The starting design was an antibody Fv modelled against a DUF302 domain-containing protein from Gemella.

Target sequence: MEKYLINDEFVNVKSRIEEYLEKNNIHQFLNINQGEYAKNVDLELEDIQYVIFGNPKVGTLLMQDDLYLSFNLPLKLLLIKREDKTEVLYEKPTSWLKEDHSDRIKEILPKMDNLYLDIIKHLEA

Starting heavy chain (HC) and light chain (LC): VH: QVQLVESGGGLVQPGGSLRLSCAASGFTISDDALSWVRQAPGKGLEWVSAITHYSDIIYYADSVKGRFTISRDNSKNTLYLQMNSLRAEDTAVYYCARVLMNYIELWGMDVWGQGTLVTVSS VL: QSALTQPASVSGSPGQSITISCTGTSSDVDELDDVSWYQQHPGKAPKLMIYGDDERPSGVSNRFSGSKSGNTASLTISGLQAGDEADYYCSSHNFLKDTTVFGTGTKVEIK

Folding the sequences together gives this model.
Amino acid sequence: MEKYLINDEFVNVKSRIEEYLEKNNIHQFLNINQGEYAKNVDLELEDIQYVIFGNPKVGTLLMQDDLYLSFNLPLKLLLIKREDKTEVLYEKPTSWLKEDHSDRIKEILPKMDNLYLDIIKHLEA
Amino acid sequence: QVQLVESGGGLVQPGGSLRLSCAASGFTISDDALSWVRQAPGKGLEWVSAITHYSDIIYYADSVKGRFTISRDNSKNTLYLQMNSLRAEDTAVYYCARVLMNYIELWGMDVWGQGTLVTVSS
Amino acid sequence: QSALTQPASVSGSPGQSITISCTGTSSDVDELDDVSWYQQHPGKAPKLMIYGDDERPSGVSNRFSGSKSGNTASLTISGLQAGDEADYYCSSHNFLKDTTVFGTGTKVEIK
Repeated sequence: MEKYLINDEFVNVKSRIEEYLEKNNIHQFLNINQGEYAKNVDLELEDIQYVIFGNPKVGTLLMQDDLYLSFNLPLKLLLIKREDKTEVLYEKPTSWLKEDHSDRIKEILPKMDNLYLDIIKHLEA
Repeated sequence: QVQLVESGGGLVQPGGSLRLSCAASGFTISDDALSWVRQAPGKGLEWVSAITHYSDIIYYADSVKGRFTISRDNSKNTLYLQMNSLRAEDTAVYYCARVLMNYIELWGMDVWGQGTLVTVSS
Repeated sequence: QSALTQPASVSGSPGQSITISCTGTSSDVDELDDVSWYQQHPGKAPKLMIYGDDERPSGVSNRFSGSKSGNTASLTISGLQAGDEADYYCSSHNFLKDTTVFGTGTKVEIK
């Protein structure tokens, strides 16, 4: 699990991720706000947001070669509010690699690692 | 307002070296993927190299691998192409272009410079 | 081997429609991926006309349309005008082979 502390407010980090996804033509499937769900049942929780994203074409190519990658896909970022800062977490896609994976999987997963790294560097800029 | 301007072309002998520059204005070079494309006189377009947003992913055409190096200097908002071991077949107009990204793929080149001529001749 | 195949030239009369084909080779570019099309007038830099198989950049006329079926992409120009006389190139990026290739180019002529 990769973890980064971004020196920017939760709302701003969320907005900057959404701008990055739009600029790069990356589909955003869902947003899940755990803090909002906690408020709906009158409980306190810091803002915790899943941003779930990807590309259906690329995801389908991966799952065609290994159906069990459907457990790991689509890609996601977890945002946690930390006072005036934001934690951003993700699982490195190359951690899903197996030795018997197709050449297609072995080519794509490292590029997904780099996509996450690009997002983090965008947020730190 | 978005503009790319190439420079550094000229006449060079076979085996020589040359460095091309591509100055960007109207956008921040570190935010976009960039590419070099060349066109020999009277011929079609040939892709040369690309670099993605933060310099972590670099691609080269087979014809230039090991001889050409793409790089950028974010402080100068400038893309470079270092060309070594030049051959006559490298004679071309060299364009730099901004690349539209689609997820992890290079999608197309939406902004082009006007090109700089490289002539490799004895 | 590393170029997409296009016809050398296509001609039409003003107001007509023409279609330019772009075909990958089965050995090197078995599946065309996100195809882009470029227009180039003599002495000028290329201009992006279509990306993502069928998307038009802002400022490009809707007379230009793209499509893809199997290993063949097509650029259609409707309502031909004198300003459409130029060279046209397709391009595809193969992310599995980390390569971008251009087509051989097609000269469009207006009678």

All structures and outcomes were computed from models of the interface rather than measured. Numbering is sequential along each chain and follows no antibody scheme.

The third HC loop sat at the centre of the site, where HC Tyr103 made a backbone hydrogen bond with target Asn24 and lay in a largely hydrophobic pocket formed by Ile26, Gly54, Asn55, Val58, Leu75, Met112 and Leu115. Around it, HC Asp32 paired with target Lys23, while HC Glu105, LC Asp33 and LC Asp34 surrounded target Lys57. The second HC loop and third LC loop lay along the target's helical stretch from Arg104 to Asp118. Each candidate was compared with the parent sequence, the best design at that point.

## Candidate 1

HC N102R/Y103H was predicted to boost binding and was carried forward. HC Arg102 packed against target Asn25, which the asparagine had only grazed, although it brought a positive charge near target Lys57. The smaller HC His103 kept the pocket contacts except target Leu75. Elsewhere, HC Tyr54 and Ser55 gained hydrogen bonds to target His122 and Asp118, respectively, which may have outweighed those costs.

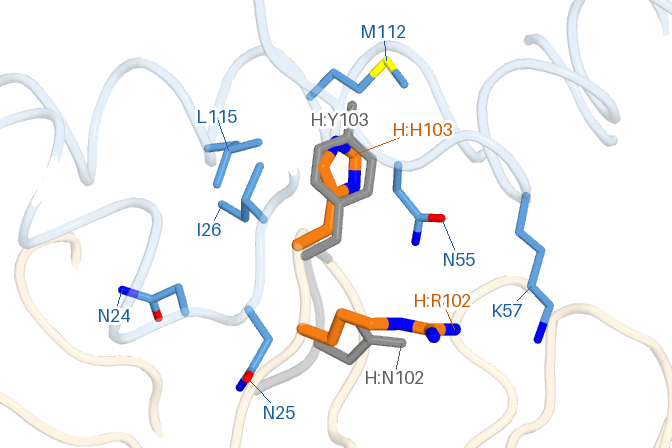
HC N102R/Y103H is shown near target Asn25, Ile26 and Lys57, with old side chains gray, new ones orange and target residues blue. Only one of the repeated predictions is pictured each time, with dashes for its possible hydrogen bonds; the text goes by what most predictions agree on, which may be fewer bonds.

## Candidate 2

HC H53Y/R102N scored far below the parent sequence. HC His53 had donated or accepted a hydrogen bond at target Asn24, and HC Arg102 had rested on target Asn25. The candidate could not be placed reliably on the target, so its contacts offered no explanation.

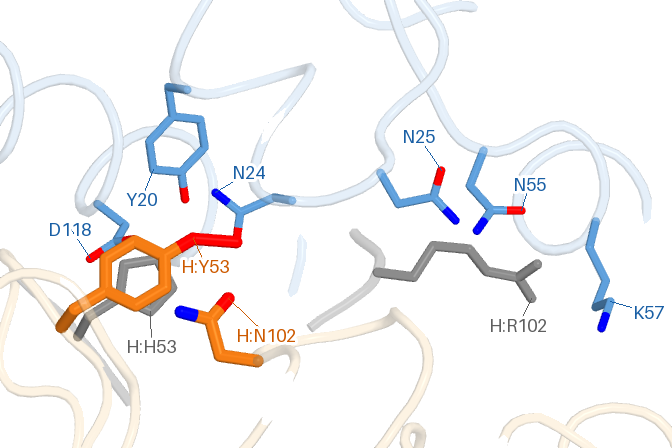
HC H53Y/R102N is shown with target Tyr20, Asn24, Asn25 and Asp118.

## Candidate 3

Combining HC R102K/I104P was predicted to diminish binding sharply. In the parent sequence, HC Arg102 touched target Asn25 and HC Ile104 lay against target Val58 and Lys111. No dependable arrangement emerged afterwards. Lysine retains the charge, whereas proline restricts the backbone and might have distorted the loop, but neither change was tested alone.

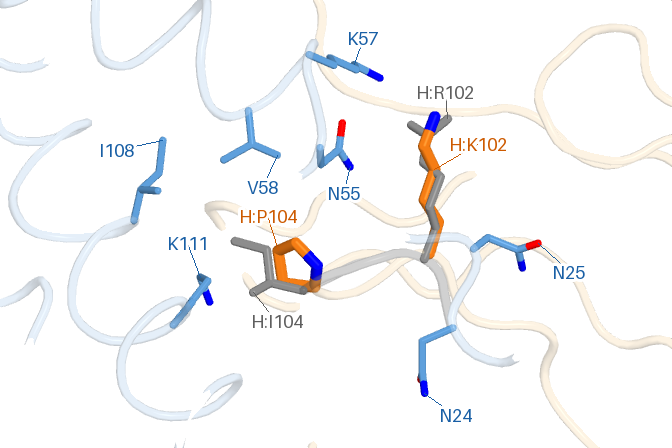
HC R102K/I104P appears beside target Asn25, Val58 and Lys111.

## Candidate 4

With HC Y54L/LC F95D, the design scored well below the parent sequence. HC Tyr54 had contacted target Tyr20, Asp118, Lys121 and His122, while LC Phe95 had covered target Ile108. The new complex was too uncertain to interpret, although removing both rings and putting a charge beside a hydrophobic residue were plausible costs.

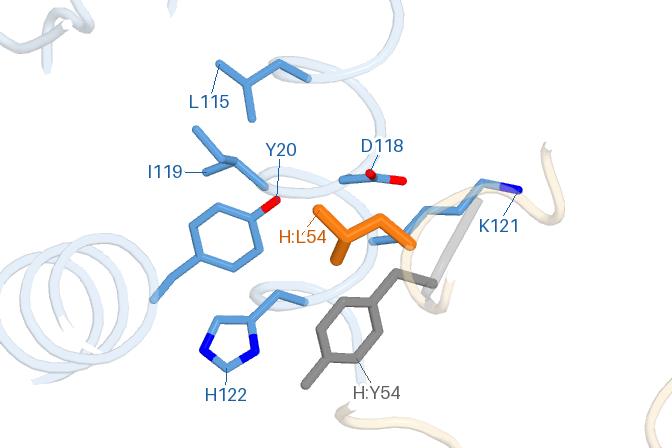
HC Y54L is overlaid on the earlier design's pose near target Tyr20, Asp118, Lys121 and His122.

## Candidate 5

HC S55E/LC D34Q was predicted to diminish binding greatly. HC Ser55 had hydrogen-bonded to target Asp118, and LC Asp34 had formed a salt bridge with target Lys57. Glutamate could repel the aspartate, and glutamine cannot supply the charge for the bridge, but no trustworthy structure was available to confirm either effect.

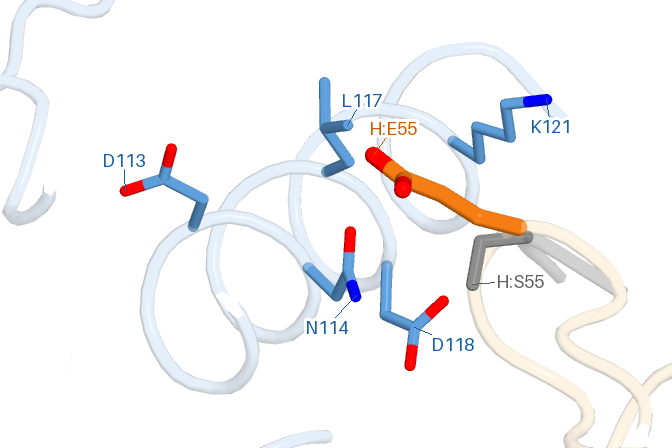
HC S55E is laid onto the earlier design's pose beside target Asn114, Asp118 and Lys121.

## Candidate 6

The HC D32L/E105S candidate scored far below the parent sequence. Both changes removed acids that had paired with target lysines, HC Asp32 with Lys23 and HC Glu105 with Lys57. The latter had also hydrogen-bonded to target Asn55. Lost charge complementarity was a likely cause, though the binder's placement was unresolved.

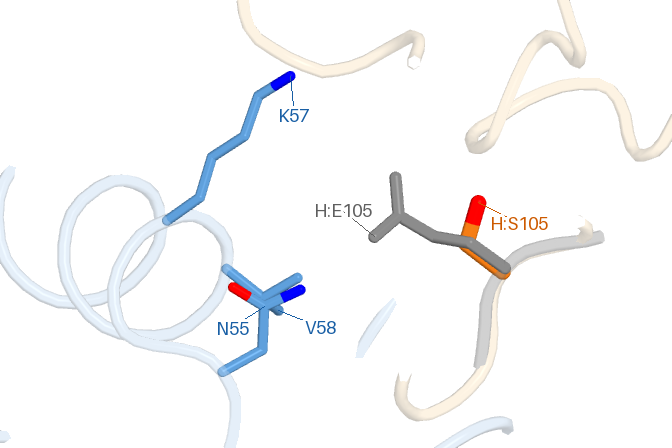
HC E105S is shown with target Asn55, Lys57 and Val58.

## Candidate 7

HC H53Y/H103F scored above the parent sequence and replaced it. HC Tyr53 kept the hydrogen bond to target Asn24 and added packing against Tyr20, Asn24 and Asp118. HC Phe103 regained target Leu75, consistent with a nonpolar ring suiting this pocket, although HC Glu105 lost its hydrogen bond to target Asn55. HC H53Y had also appeared in candidate 2, so the accompanying change evidently mattered.

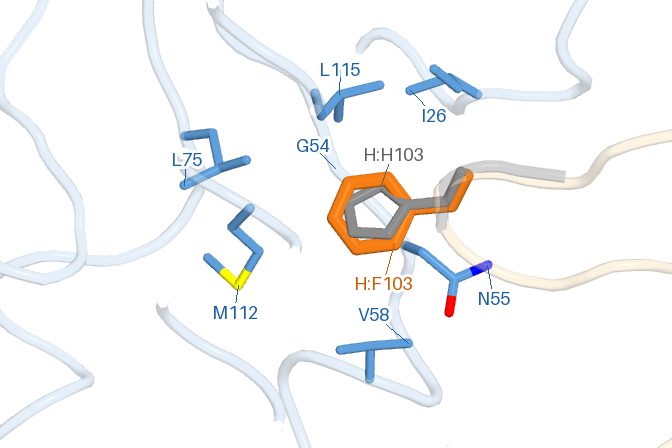
HC H103F is shown among target Ile26, Val58, Leu75, Met112 and Leu115.

## Candidate 8

HC R102N/LC L32Y left predicted binding essentially unchanged and was not retained. HC Asn102 removed the positive charge near target Lys57 but only brushed Asn25. LC Tyr32 made a backbone hydrogen bond to target Lys57 and touched Leu61, where the leucine had made no consistent contact. The gains and losses may have cancelled.

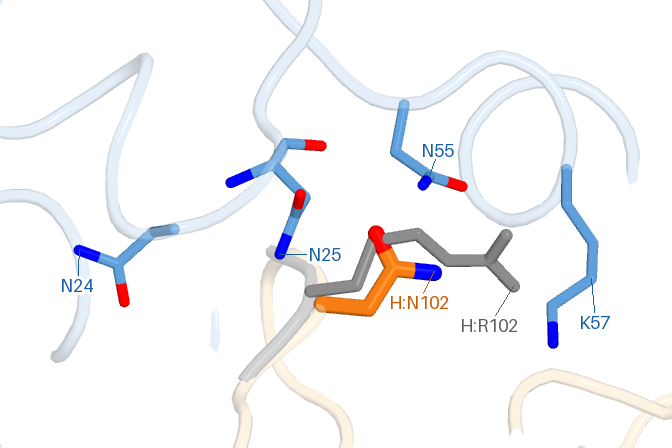
HC R102N appears with target Asn24, Asn25, Asn55 and Lys57.

## Candidate 9

Pairing HC R102N/LC L96V was predicted to diminish binding. Here HC Asn102 maintained packing with target Asn25. The shorter LC Val96 still reached target Arg104 but no longer Ile108. That lost hydrophobic contact may have contributed, although the valine was not tested alone.

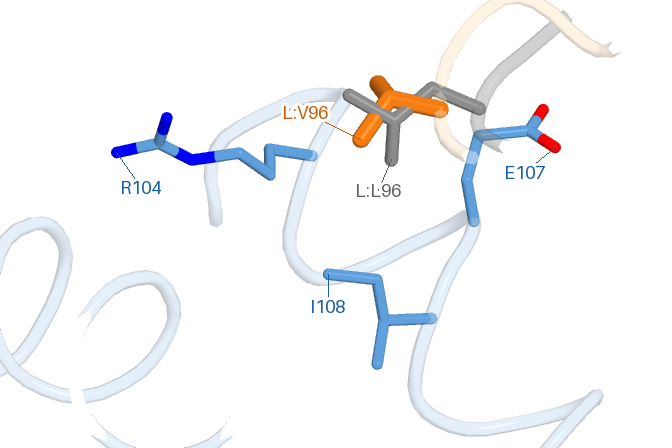
LC L96V is shown beside target Arg104, Glu107 and Ile108.

## Candidate 10

LC D98N/T100V was predicted to boost binding, and both changes were kept. LC Asp98 had formed a salt bridge with target Lys111 while sitting close to the like-charged Glu107. Neutral LC Asn98 hydrogen-bonded to that lysine, presumably without the repulsion. LC position 100 had no stable target contact before or after, though an indirect effect remained possible. LC Asp33 also gained packing against target Lys57.

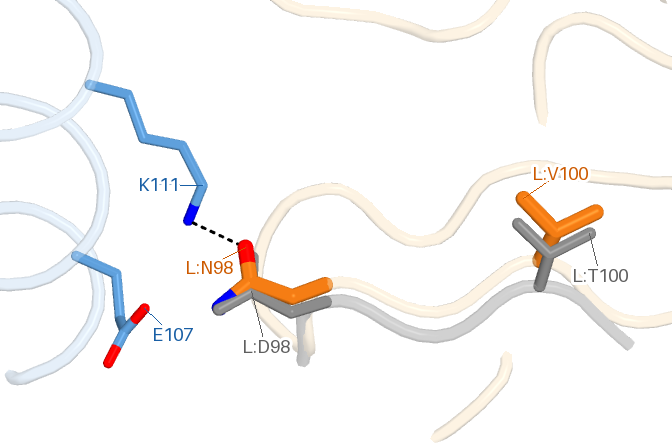
LC D98N/T100V is shown with target Glu107 and Lys111.

## Candidate 11

With HC M101W/W107M, the candidate scored far below the parent sequence. HC Trp101 preserved the backbone hydrogen bond to target Asn25, but HC Met107 lost the packing that tryptophan had provided on the same residue. LC Asp33 also stopped packing against target Lys57. A broad ring at HC position 101 apparently could not substitute for one at 107.

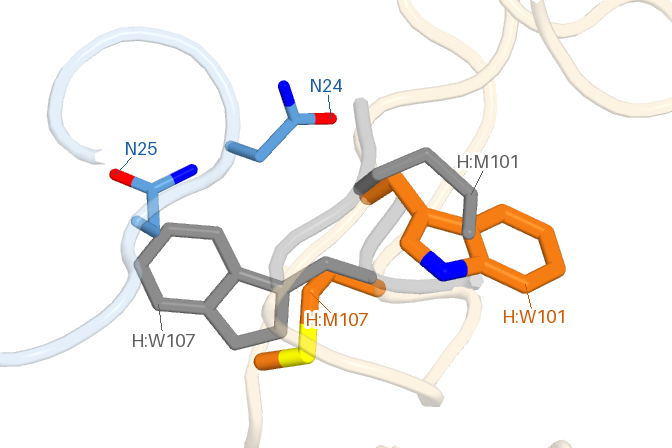
HC M101W/W107M appears beside target Asn24 and Asn25.

## Candidate 12

HC Y53L/LC L96W was predicted to diminish binding substantially. HC Leu53 touched target Asp118, as the tyrosine did in this parent sequence, while LC Trp96 kept target Arg104 but lost Ile108. The binder shifted on the target, and LC Asp33 lost its packing on Lys57. The bulky indole may have fitted poorly, but the shift could not be assigned to one change.

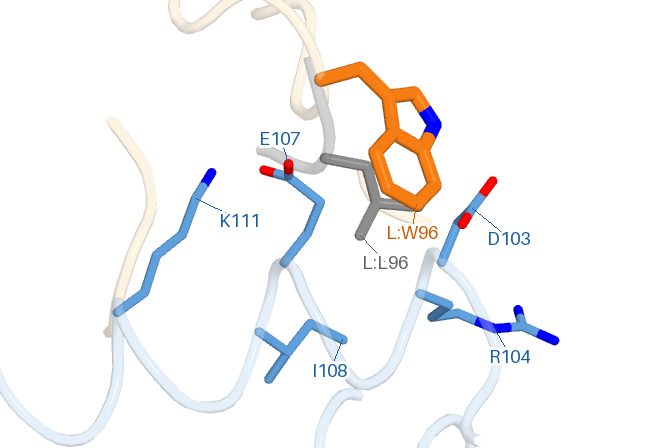
LC L96W is shown near target Arg104, Glu107 and Ile108.

## Candidate 13

HC Y53F/M101L scored below the parent sequence. Lacking the hydroxyl, HC Phe53 lay against target Tyr20 and Asn24 instead of Asp118. HC Leu101 retained the backbone hydrogen bond to target Asn25. Tyrosine may better suit this partly polar patch, though a cost from replacing methionine could not be excluded.

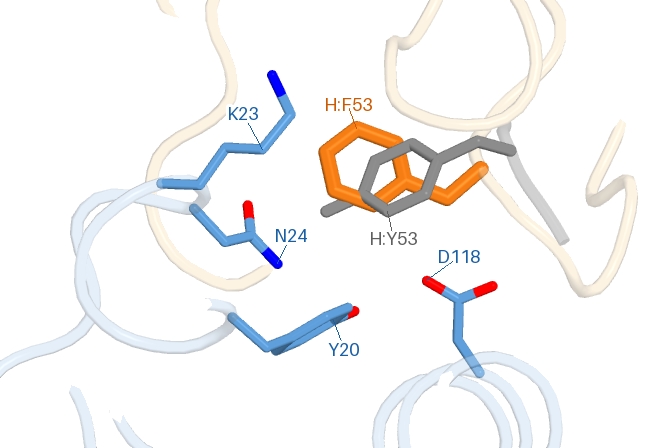
HC Y53F is shown with target Tyr20, Asn24 and Asp118.

## Candidate 14

The HC I57E/LC D33W candidate scored above the parent sequence and took its place. HC Glu57 kept the isoleucine's packing on target Asn114 and added a hydrogen bond to it. LC Trp33 gave up the salt bridge to target Lys57 without finding a lasting contact, and LC Phe95 lost its backbone hydrogen bond to target Lys111. However, HC Asp31 and Tyr59 gained hydrogen bonds to target His122 and Lys111, respectively, and HC Ser55 reached target Asn114. The HC gains seemingly outweighed the LC losses.

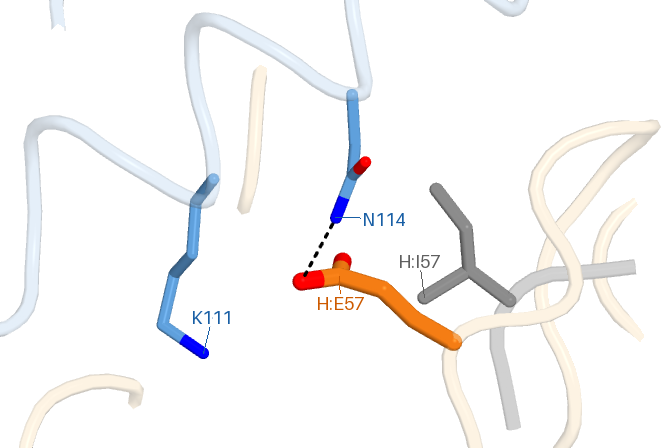
HC I57E appears next to target Lys111 and Asn114.

## Candidate 15

HC Y53R/Y54D was predicted to diminish binding. HC Arg53 traded a hydrogen bond to target Asn24 for a salt bridge with Asp118, and HC Asp56 gained one with target Lys121. However, HC Asp54 placed a negative charge near target Asp118 and lost the tyrosine's packing on His122 and Ala125. Backbone hydrogen bonds involving HC positions 31, 54 and 55 also disappeared, and the new ion pairs apparently did not compensate.

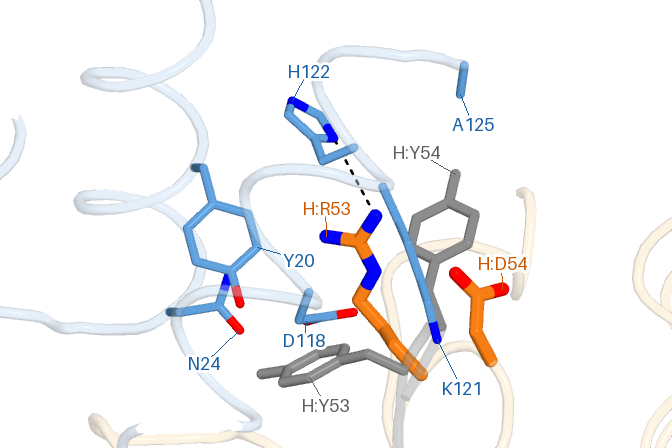
HC Y53R/Y54D is shown among target Asn24, Asp118, Lys121 and His122.

## Candidate 16

Introducing HC E105D/LC L96Q gave a candidate that scored far below the parent sequence. HC Asp105 lost the salt bridge to target Lys57, suggesting that reach mattered as well as charge. LC Gln96 hydrogen-bonded to target Arg104 and Glu107 but left Ile108. Hydrogen bonds from HC Asp31, HC Tyr59 and LC Asn98 to target His122, Lys111 and Glu107, respectively, were also lost.

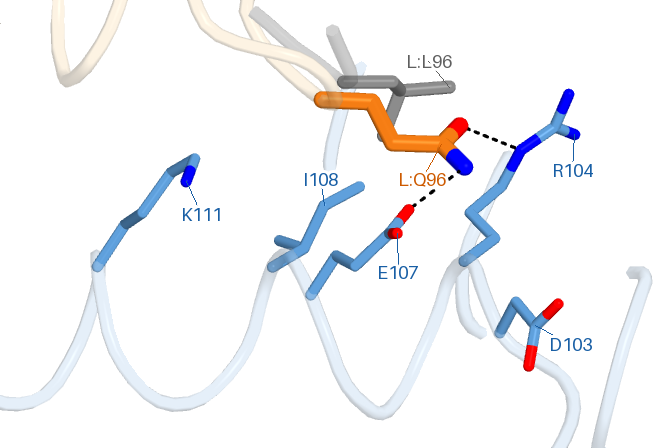
LC L96Q is shown with target Arg104, Glu107 and Ile108.

## Candidate 17

LC F95L/L96V scored about level with the parent sequence and was not adopted. LC Leu95 kept target Ile108 and exchanged Leu61 for Lys111, while LC Val96 kept target Arg104 and Glu107 but lost Ile108. HC Tyr53 and Tyr54 traded interactions with target Asn24 and Asp118 for packing on Lys111, Asn114 and Leu115. Smaller hydrophobic residues were thus tolerated here, perhaps because contacts were redistributed.

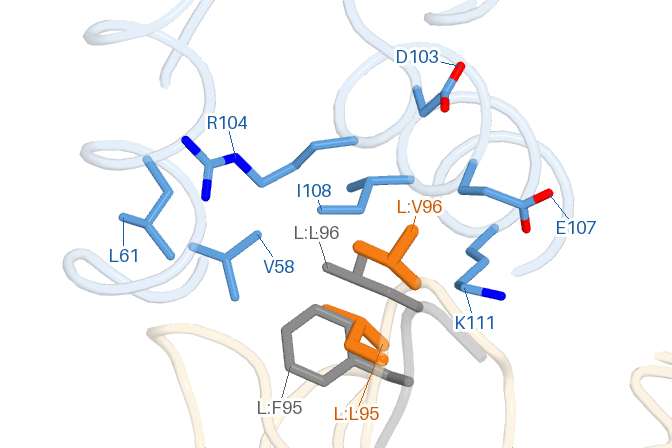
LC F95L/L96V appears with target Leu61, Arg104, Ile108 and Lys111.

## Resulting design and target preferences

Candidate 14 was the best design overall and scored far above the start, with a confidently predicted interface. It carried HC H53Y/I57E/N102R/Y103F and LC D33W/D98N/T100V.

Final sequence: VH: QVQLVESGGGLVQPGGSLRLSCAASGFTISDDALSWVRQAPGKGLEWVSAITYYSDEIYYADSVKGRFTISRDNSKNTLYLQMNSLRAEDTAVYYCARVLMRFIELWGMDVWGQGTLVTVSS VL: QSALTQPASVSGSPGQSITISCTGTSSDVDELWDVSWYQQHPGKAPKLMIYGDDERPSGVSNRFSGSKSGNTASLTISGLQAGDEADYYCSSHNFLKNTVVFGTGTKVEIK

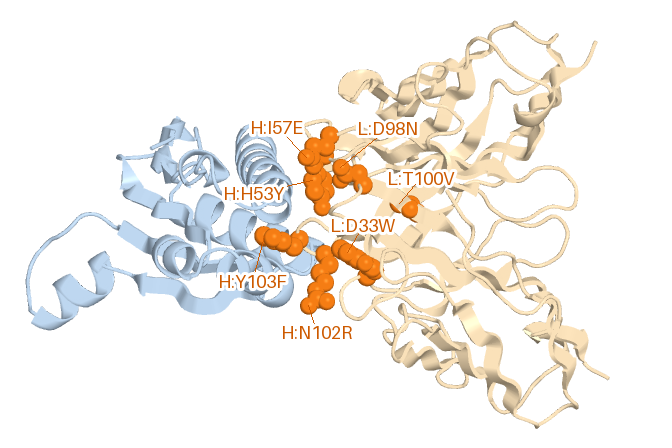
The final complex shows the target in pale blue and the binder in pale orange, with side chains that differ from the start as orange spheres.

Because changes came in pairs, preferences at single positions remained inferences. At the centre, the predictions favored an aromatic residue at HC 103, with phenylalanine filling the hydrophobic pocket, supported by HC Ile104 and by HC Trp107 against target Asn25. Near target Asn114 and Asp118, they favored tyrosines at HC 53 and 54, a small hydrogen-bonding residue at HC 55 and a hydrogen-bond acceptor at HC 57.

They also favored acids at HC 32 for target Lys23 and at HC 105 and LC 34 for target Lys57, with glutamate's length at HC 105. Hydrophobic residues at LC 95 and 96 suited the patch around target Ile108, and a neutral amide at LC 98 suited the space between target Glu107 and Lys111. The predictions argued against acids at HC 54, HC 55 or LC 95, proline at HC 104, tryptophan or glutamine at LC 96, and removing the rings at HC 54 or 107.